Designing a Minibinder for a Periplasmic Protein

How does a small protein cover an oily patch that is studded with charges? That was the problem on this periplasmic protein, whose helices presented methionine, leucine and isoleucine among lysines, arginines and glutamates. Every structure and every effect on binding described here was computed rather than measured.

The target sequence: MKKIFVSALLLTCSLSALGNSSYELIIDSMQDLEKHKPEILSIPEADRNTFIRYMMRKELRIKLNQGRLADGLTVREAIQNQQAFEKDRNSKMQQEKQKKETEKAEKEKAVTDFNQKFELSINRGEKGKKCTKSRYFACFIKSKK

The starting binder, 63 residues long: SRSERLRRIAREALAEVRRRGRGGAVSFQDFLDLVAPYLAPSDADDFIARVAAQDVFRLLSPP

A model of the two together, with the target as the first chain:
């Protein structure tokens, strides 16, 4: 009984998960992924979703002629690749968001400083005269449209 | 916005694939063919962040 089990265990180990052998599959295309869908369902949802995002990225880059991601990666390596990519992309997006917020604040300050200077200029110039046609631009900008 | 545009493209493409799926099997390649004309080359990586992976994974199983 146990001796027969050794031979069956060898075949079973080849077919069964050894600590989750789904991570060791090599899936290079969506066709391969469809073929291995049950094995991919057996891994944790977070990793499964990360792998699906990797495959989408790979296929979309081919479709858009943006260069090919490597073939021959295991599912584990593909997940690691996608995690590294997403970490780098998230860092870049946060830096760009911060840059835009800084630029907006600088523009708002410049507008505020200009408006303050313009109000001070108008107040000094109002001693005895209103806006003339030669100050058209400053008066026009101050009026709402 | 770019993010709002990409999210809309993803949502509309998944809805269209679901409609087509009632008449037969629809593949992940059909989904990519629907979205590719609306994406700039630089959009490829950002578009992935807007798609629910489990919705796409569901497309890999024919009915």

Each candidate was made from the best design so far, which we will call the parent sequence. Changes always refer to the binder.

Candidate 1. D46L/I48P made predicted binding far worse. Binder D46 had formed a salt bridge with target R89, and binder I48 had rested against target R53, M56 and R57. Now the binder could not be placed reliably. Proline may have disrupted its third helix, though the loss of the acid could also have mattered.

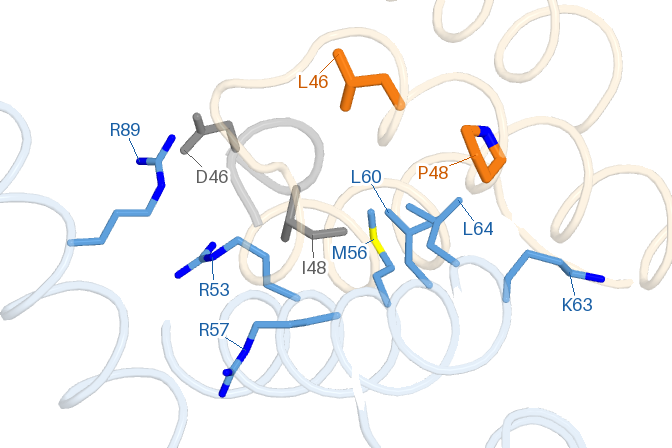
D46L/I48P overlaid on the parent pose near target R53, M56, R57 and R89, with old side chains gray, new ones orange and target residues blue. Dashes in these pictures mark polar contacts in a single prediction; the discussion ignores those that don't recur across predictions.

Candidate 2. What L39M/F47E did, basically, was sharply reduce predicted binding. Binder L39 and F47 had both covered target L60, with L39 also reaching target L64, and no dependable binding mode remained. A carboxylate probably suited that greasy spot poorly, but the changes were not separated.

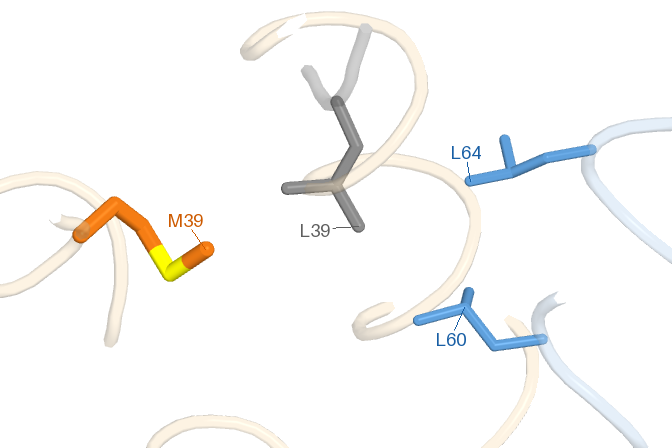
L39M overlaid on the parent pose beside target L60 and L64.

Candidate 3. When the binder carried I48V, its predicted affinity rose, and this became the parent sequence. Valine touched the same target residues as isoleucine, R53, M56 and R57, so the contacts did not explain the gain. Perhaps a side chain one carbon smaller fitted more comfortably.

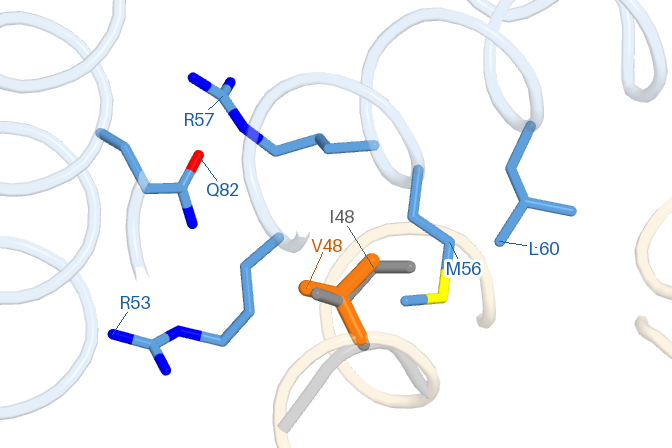
I48V among target R53, M56 and R57.

Candidate 4. As a result of L32F, modelled affinity was neither gained nor lost, and the parent stayed. From the binder's second helix, leucine had met target E59, L60 and K63. The ring added target M30 and M56, but binder F28 lost target M56 and binder L39 lost target L60, possibly an even trade.

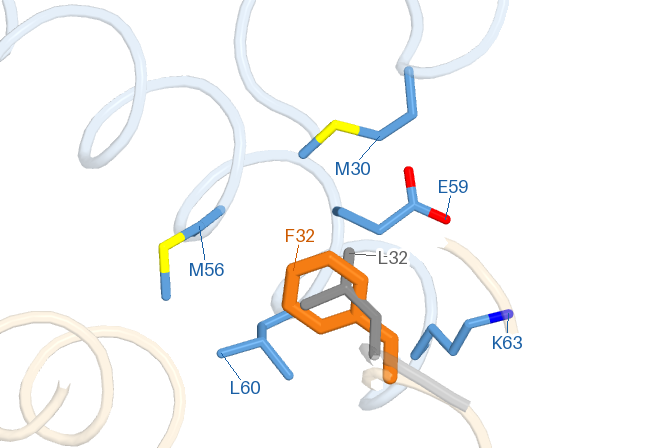
L32F facing target M30, M56, E59, L60 and K63.

Candidate 5. Due to L32A/F47K, the predicted interaction was severely undermined. Both original side chains had leaned on target L60, and without them no convincing complex emerged. Shortening one and charging the other probably stripped that leucine of its nonpolar cover.

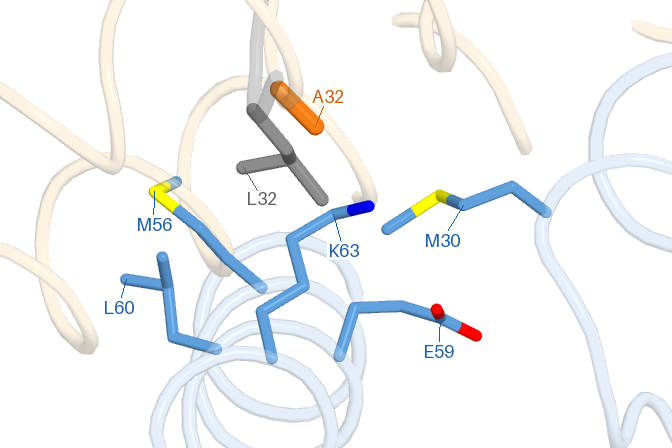
L32A overlaid on the parent pose near target E59, L60 and K63.

Candidate 6. F47K/V51A also made computed binding far worse. Binder F47 had contacted target L60, and V51, in the following loop, target M56; afterwards the binder's placement was uncertain. Each charged replacement of F47 had now fared badly, which implicated the ring, although another change always came along.

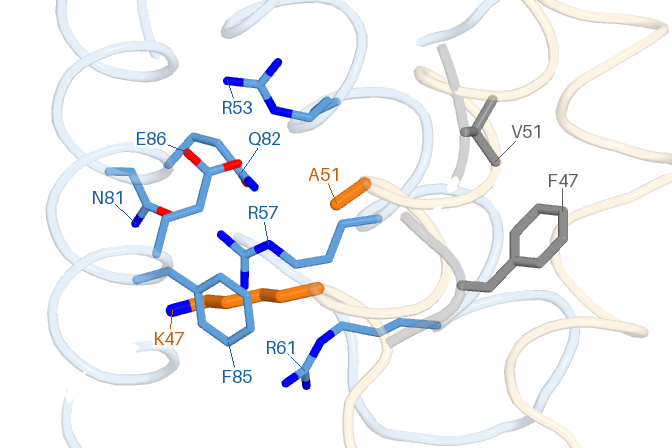
F47K/V51A overlaid on the parent pose, with target R53, R57, R61 and F85.

Candidate 7. What S27P/A53V did was leave predicted binding about as it was, so neither was kept. Binder position 27 only grazed target E34 either way. In the fourth helix, valine kept alanine's contacts with target N49 and I52 and added target R53, while binder V56 slipped off target M56.

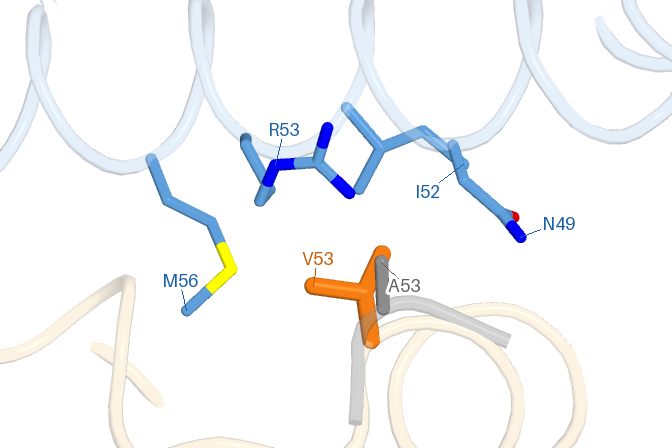
A53V beside target N49, I52 and R53.

Candidate 8. With A44Y/F57E in the binder, expected affinity fell steeply. Binder A44 had touched target L60, while binder F57 had nestled among target K37, I40, L41, R48 and I52. No trustworthy arrangement survived. Burying an acid in the ring's place would be costly, though the bulky tyrosine might have contributed.

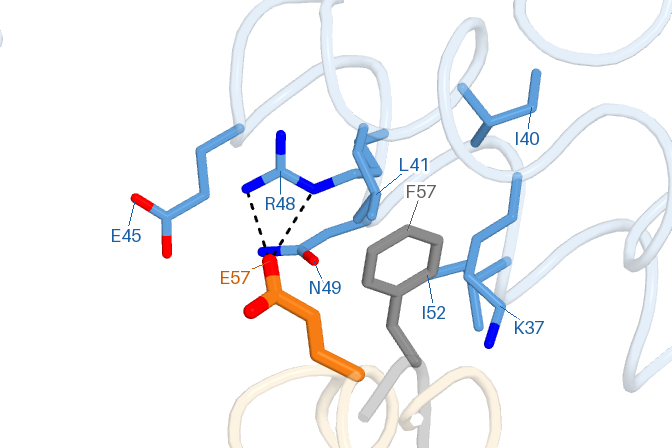
F57E with target K37, I40, L41, R48 and I52.

Candidate 9. As a result of V48Y/Q54S, predicted affinity was lost. Tyrosine kept valine's partners, reached target F85, and hydrogen-bonded to target Q82 and the backbone of target R53. Serine gave up glancing contacts with target E45 and N49. The binder shifted, however, and its L39 and F47 left target L60, which may have outweighed the new bonds.

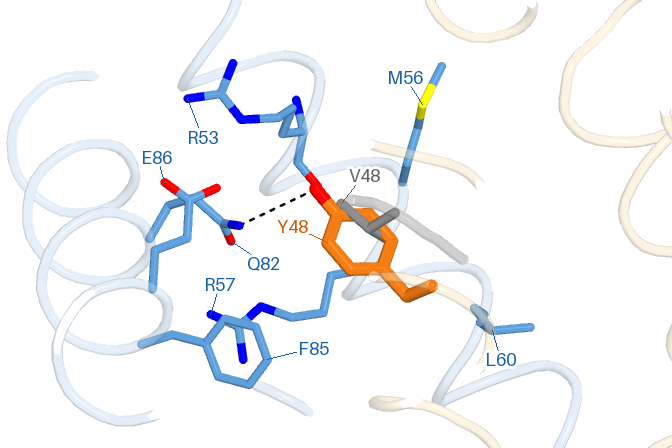
V48Y among target R53, M56, R57, Q82 and F85.

Candidate 10. Due to L32Y alone, the modelled interaction was badly undermined. Where leucine had sat against target E59, L60 and K63, there was no longer a credible fit. Since phenylalanine had been tolerated, the likely culprit was the hydroxyl, perhaps crowded or buried without a partner.

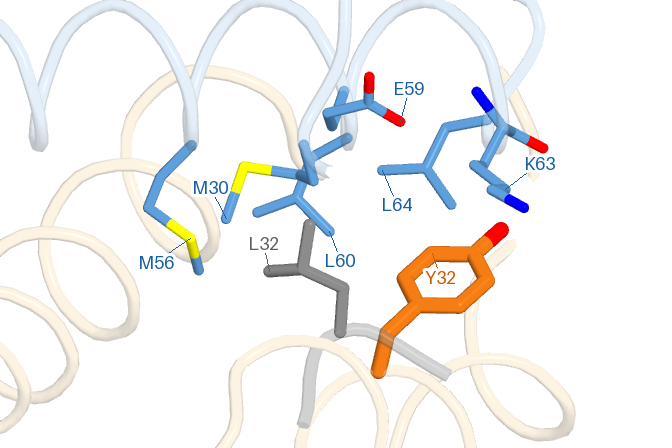
L32Y near target M30, M56, E59, L60 and K63.

Candidate 11. F28V made the design bind better in the prediction, and it joined the parent sequence. The ring, in the second helix, had spanned target M30, L33, I52 and M56; valine kept only the methionines. Contacts elsewhere came and went without clearly explaining the gain, though relief of crowding was possible.

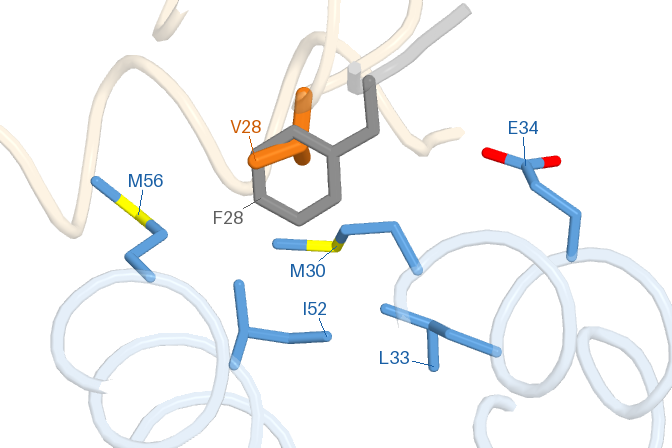
F28V with target M30, L33, I52 and M56.

Candidate 12. What L32F/Q54P did was boost predicted binding, and both were carried forward. Phenylalanine added target M30 to leucine's contacts, proline settled against target N49, which glutamine had only brushed, and binder V51 regained target M56. The smaller V28 may have made room for the ring, but this pair could not establish which change helped.

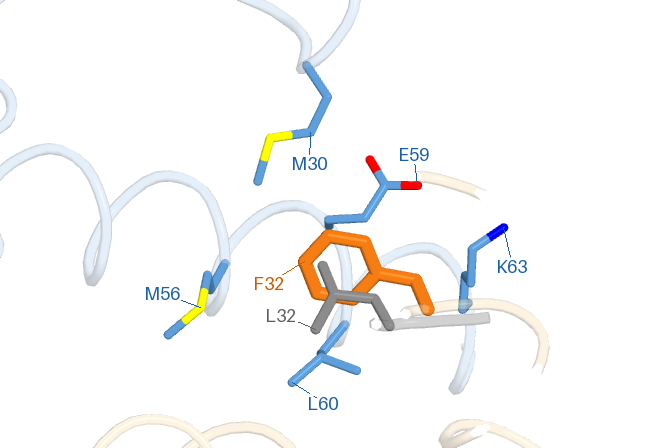
L32F against target M30, M56, E59, L60 and K63.

Candidate 13. When the binder carried S61Q/P62V, its computed affinity held steady, and the parent was retained. Binder position 61 kept its hydrogen bond to target E34, a backbone interaction that needed no particular side chain. Valine met target K37 more fully than proline had, without evident benefit.

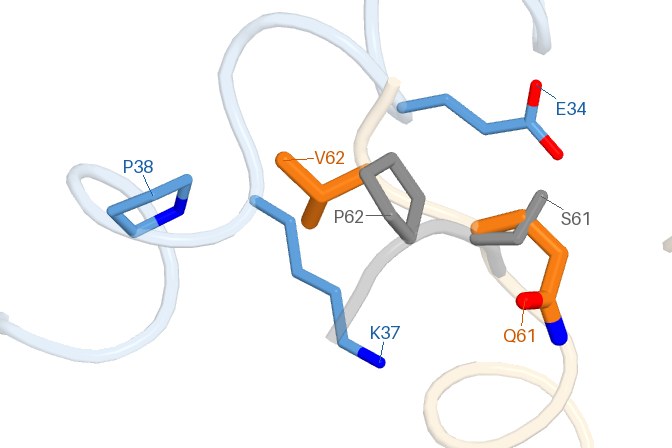
S61Q/P62V beside target E34, K37 and P38.

Candidate 14. As a result of A44I/A53P, predicted affinity was gained, giving a new parent sequence. Isoleucine extended alanine's reach from target L60 and R61 to target R57 and L64, and proline added target R53 to target N49 and I52. Broader packing from either or both may have outweighed the lost salt bridge between binder D45 and target R61.

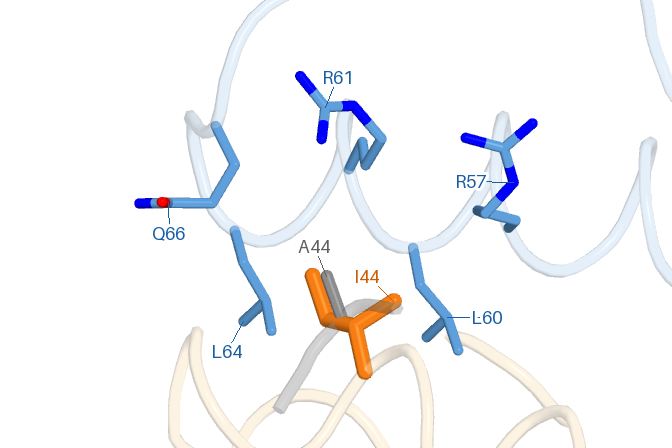
A44I among target R57, L60, R61 and L64.

Candidate 15. Under R50A, the modelled interaction was essentially undisturbed, and arginine stayed. Binder R50 had lain near the similarly charged target R89, whereas alanine made no lasting contact. Any repulsion was perhaps mild, or its relief was offset when binder I44 lost target R57.

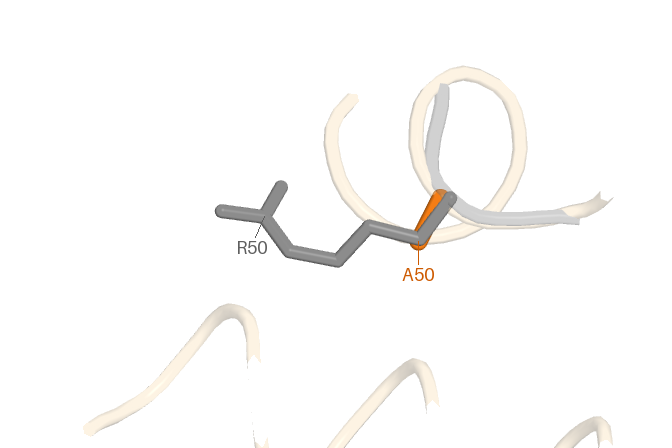
R50A, with no target residue near enough to draw.

Candidate 16. P54A made little difference to predicted binding and was not adopted. By now the binder's proline only skimmed target N49, and alanine did likewise. That hinted that phenylalanine had mattered more in candidate 12, although the surrounding sequence had since changed.

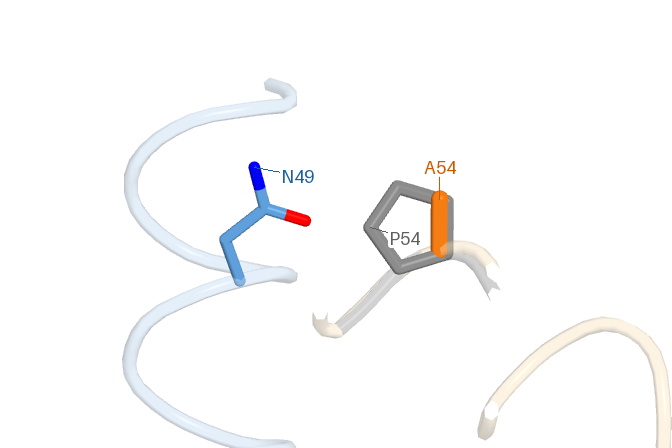
P54A beside target N49.

Candidate 17. What L59H/L60W did was greatly reduce expected binding. Binder L59 had scarcely met target E34, but binder L60 had lain against target L33, E34 and K37, with a backbone hydrogen bond to that lysine. Neither replacement held a stable contact, and binder F57 lost target I40. Tryptophan may have been too large for the leucine's place.

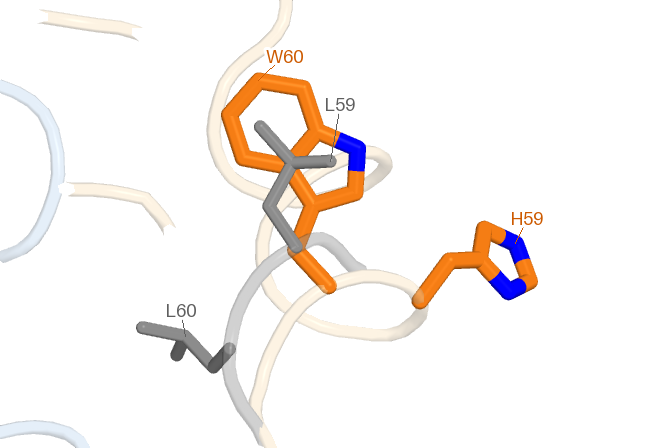
L59H/L60W with the parent overlaid on the new pose and no target residue near enough to draw.

Candidate 18. With V28L/S61D, predicted affinity held about steady, so the parent stood. Leucine reached beyond target M30 to target L33 and E34, and aspartate exchanged serine's backbone bond to target E34 for a salt bridge with target K37. Losses elsewhere, including binder F57's backbone bond to that lysine, may have cancelled these additions.

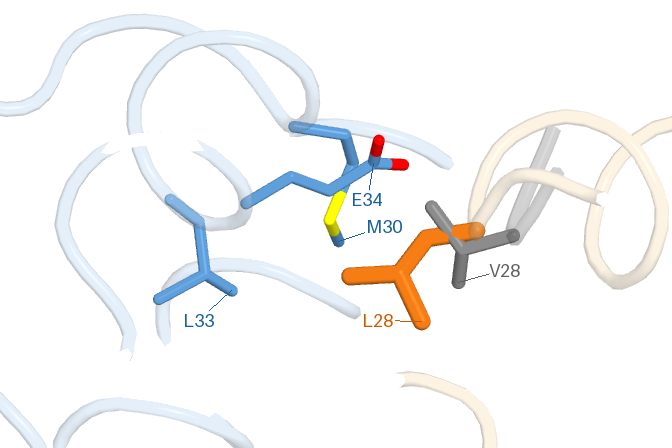
V28L near target M30, L33 and E34.

Candidate 19. As a result of F32L/D33E, computed affinity was lost. Glutamate preserved the salt bridge to target K63, but leucine fell short of target M30, and binder Q29 lost its hydrogen bonds to target E59 and K63. This fitted a preference for phenylalanine alongside V28, without excluding a cost from the longer acid.

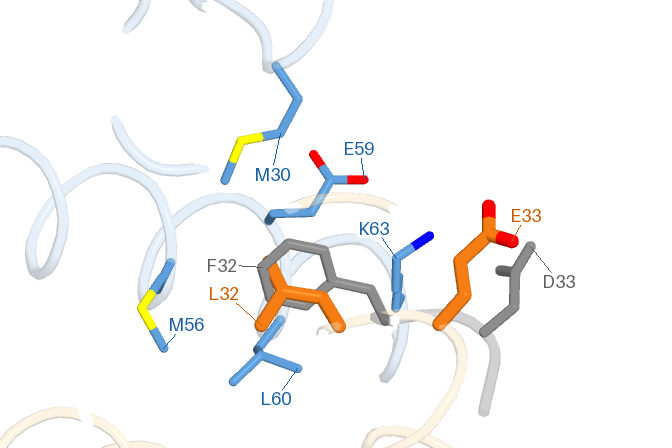
F32L/D33E facing target M30, M56, E59, L60 and K63.

The best design overall was therefore candidate 14, which carried F28V/L32F/A44I/I48V/A53P/Q54P. Its interface was modelled with confidence, and its predicted binding was far better than that of the starting design.

Its sequence: SRSERLRRIAREALAEVRRRGRGGAVSVQDFFDLVAPYLAPSDIDDFVARVAPPDVFRLLSPP

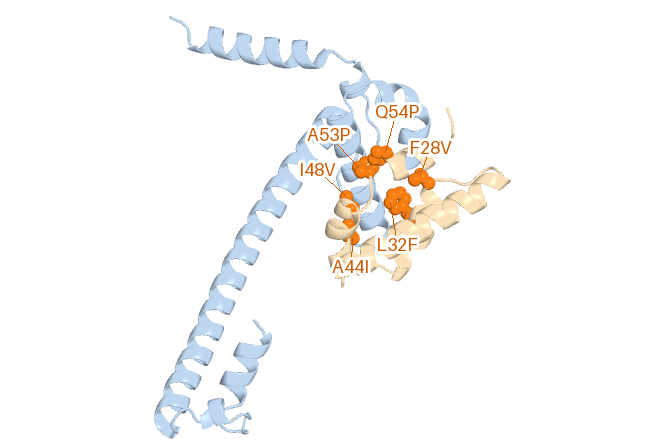
The final complex, with the target pale blue, the binder pale orange and side chains that differ from the start as orange spheres.

So what did this target want? The predictions favored nonpolar cover over target M56 and L60, supplied by binder F32, L39, I44, F47, V48 and V51. Further along, they favored keeping binder F57 against target I40, L41 and I52, and binder L60 against target L33. Size mattered: compact valine beat phenylalanine at binder position 28 and isoleucine at 48, while F32, I44 and P53 arrived in paired changes. Around this core, binder Q29, D33 and D46 offered polar partners to target E59, K63 and R89.

The predictions argued directly against tyrosine at binder position 32. With the caution due to paired changes, they also disfavored alanine there, charges at 47 or 57, proline or tyrosine at 48, and tryptophan at 60. Extra contacts alone did not assure better predicted binding, so the favored approach was to fit the hydrophobic core closely without overfilling it.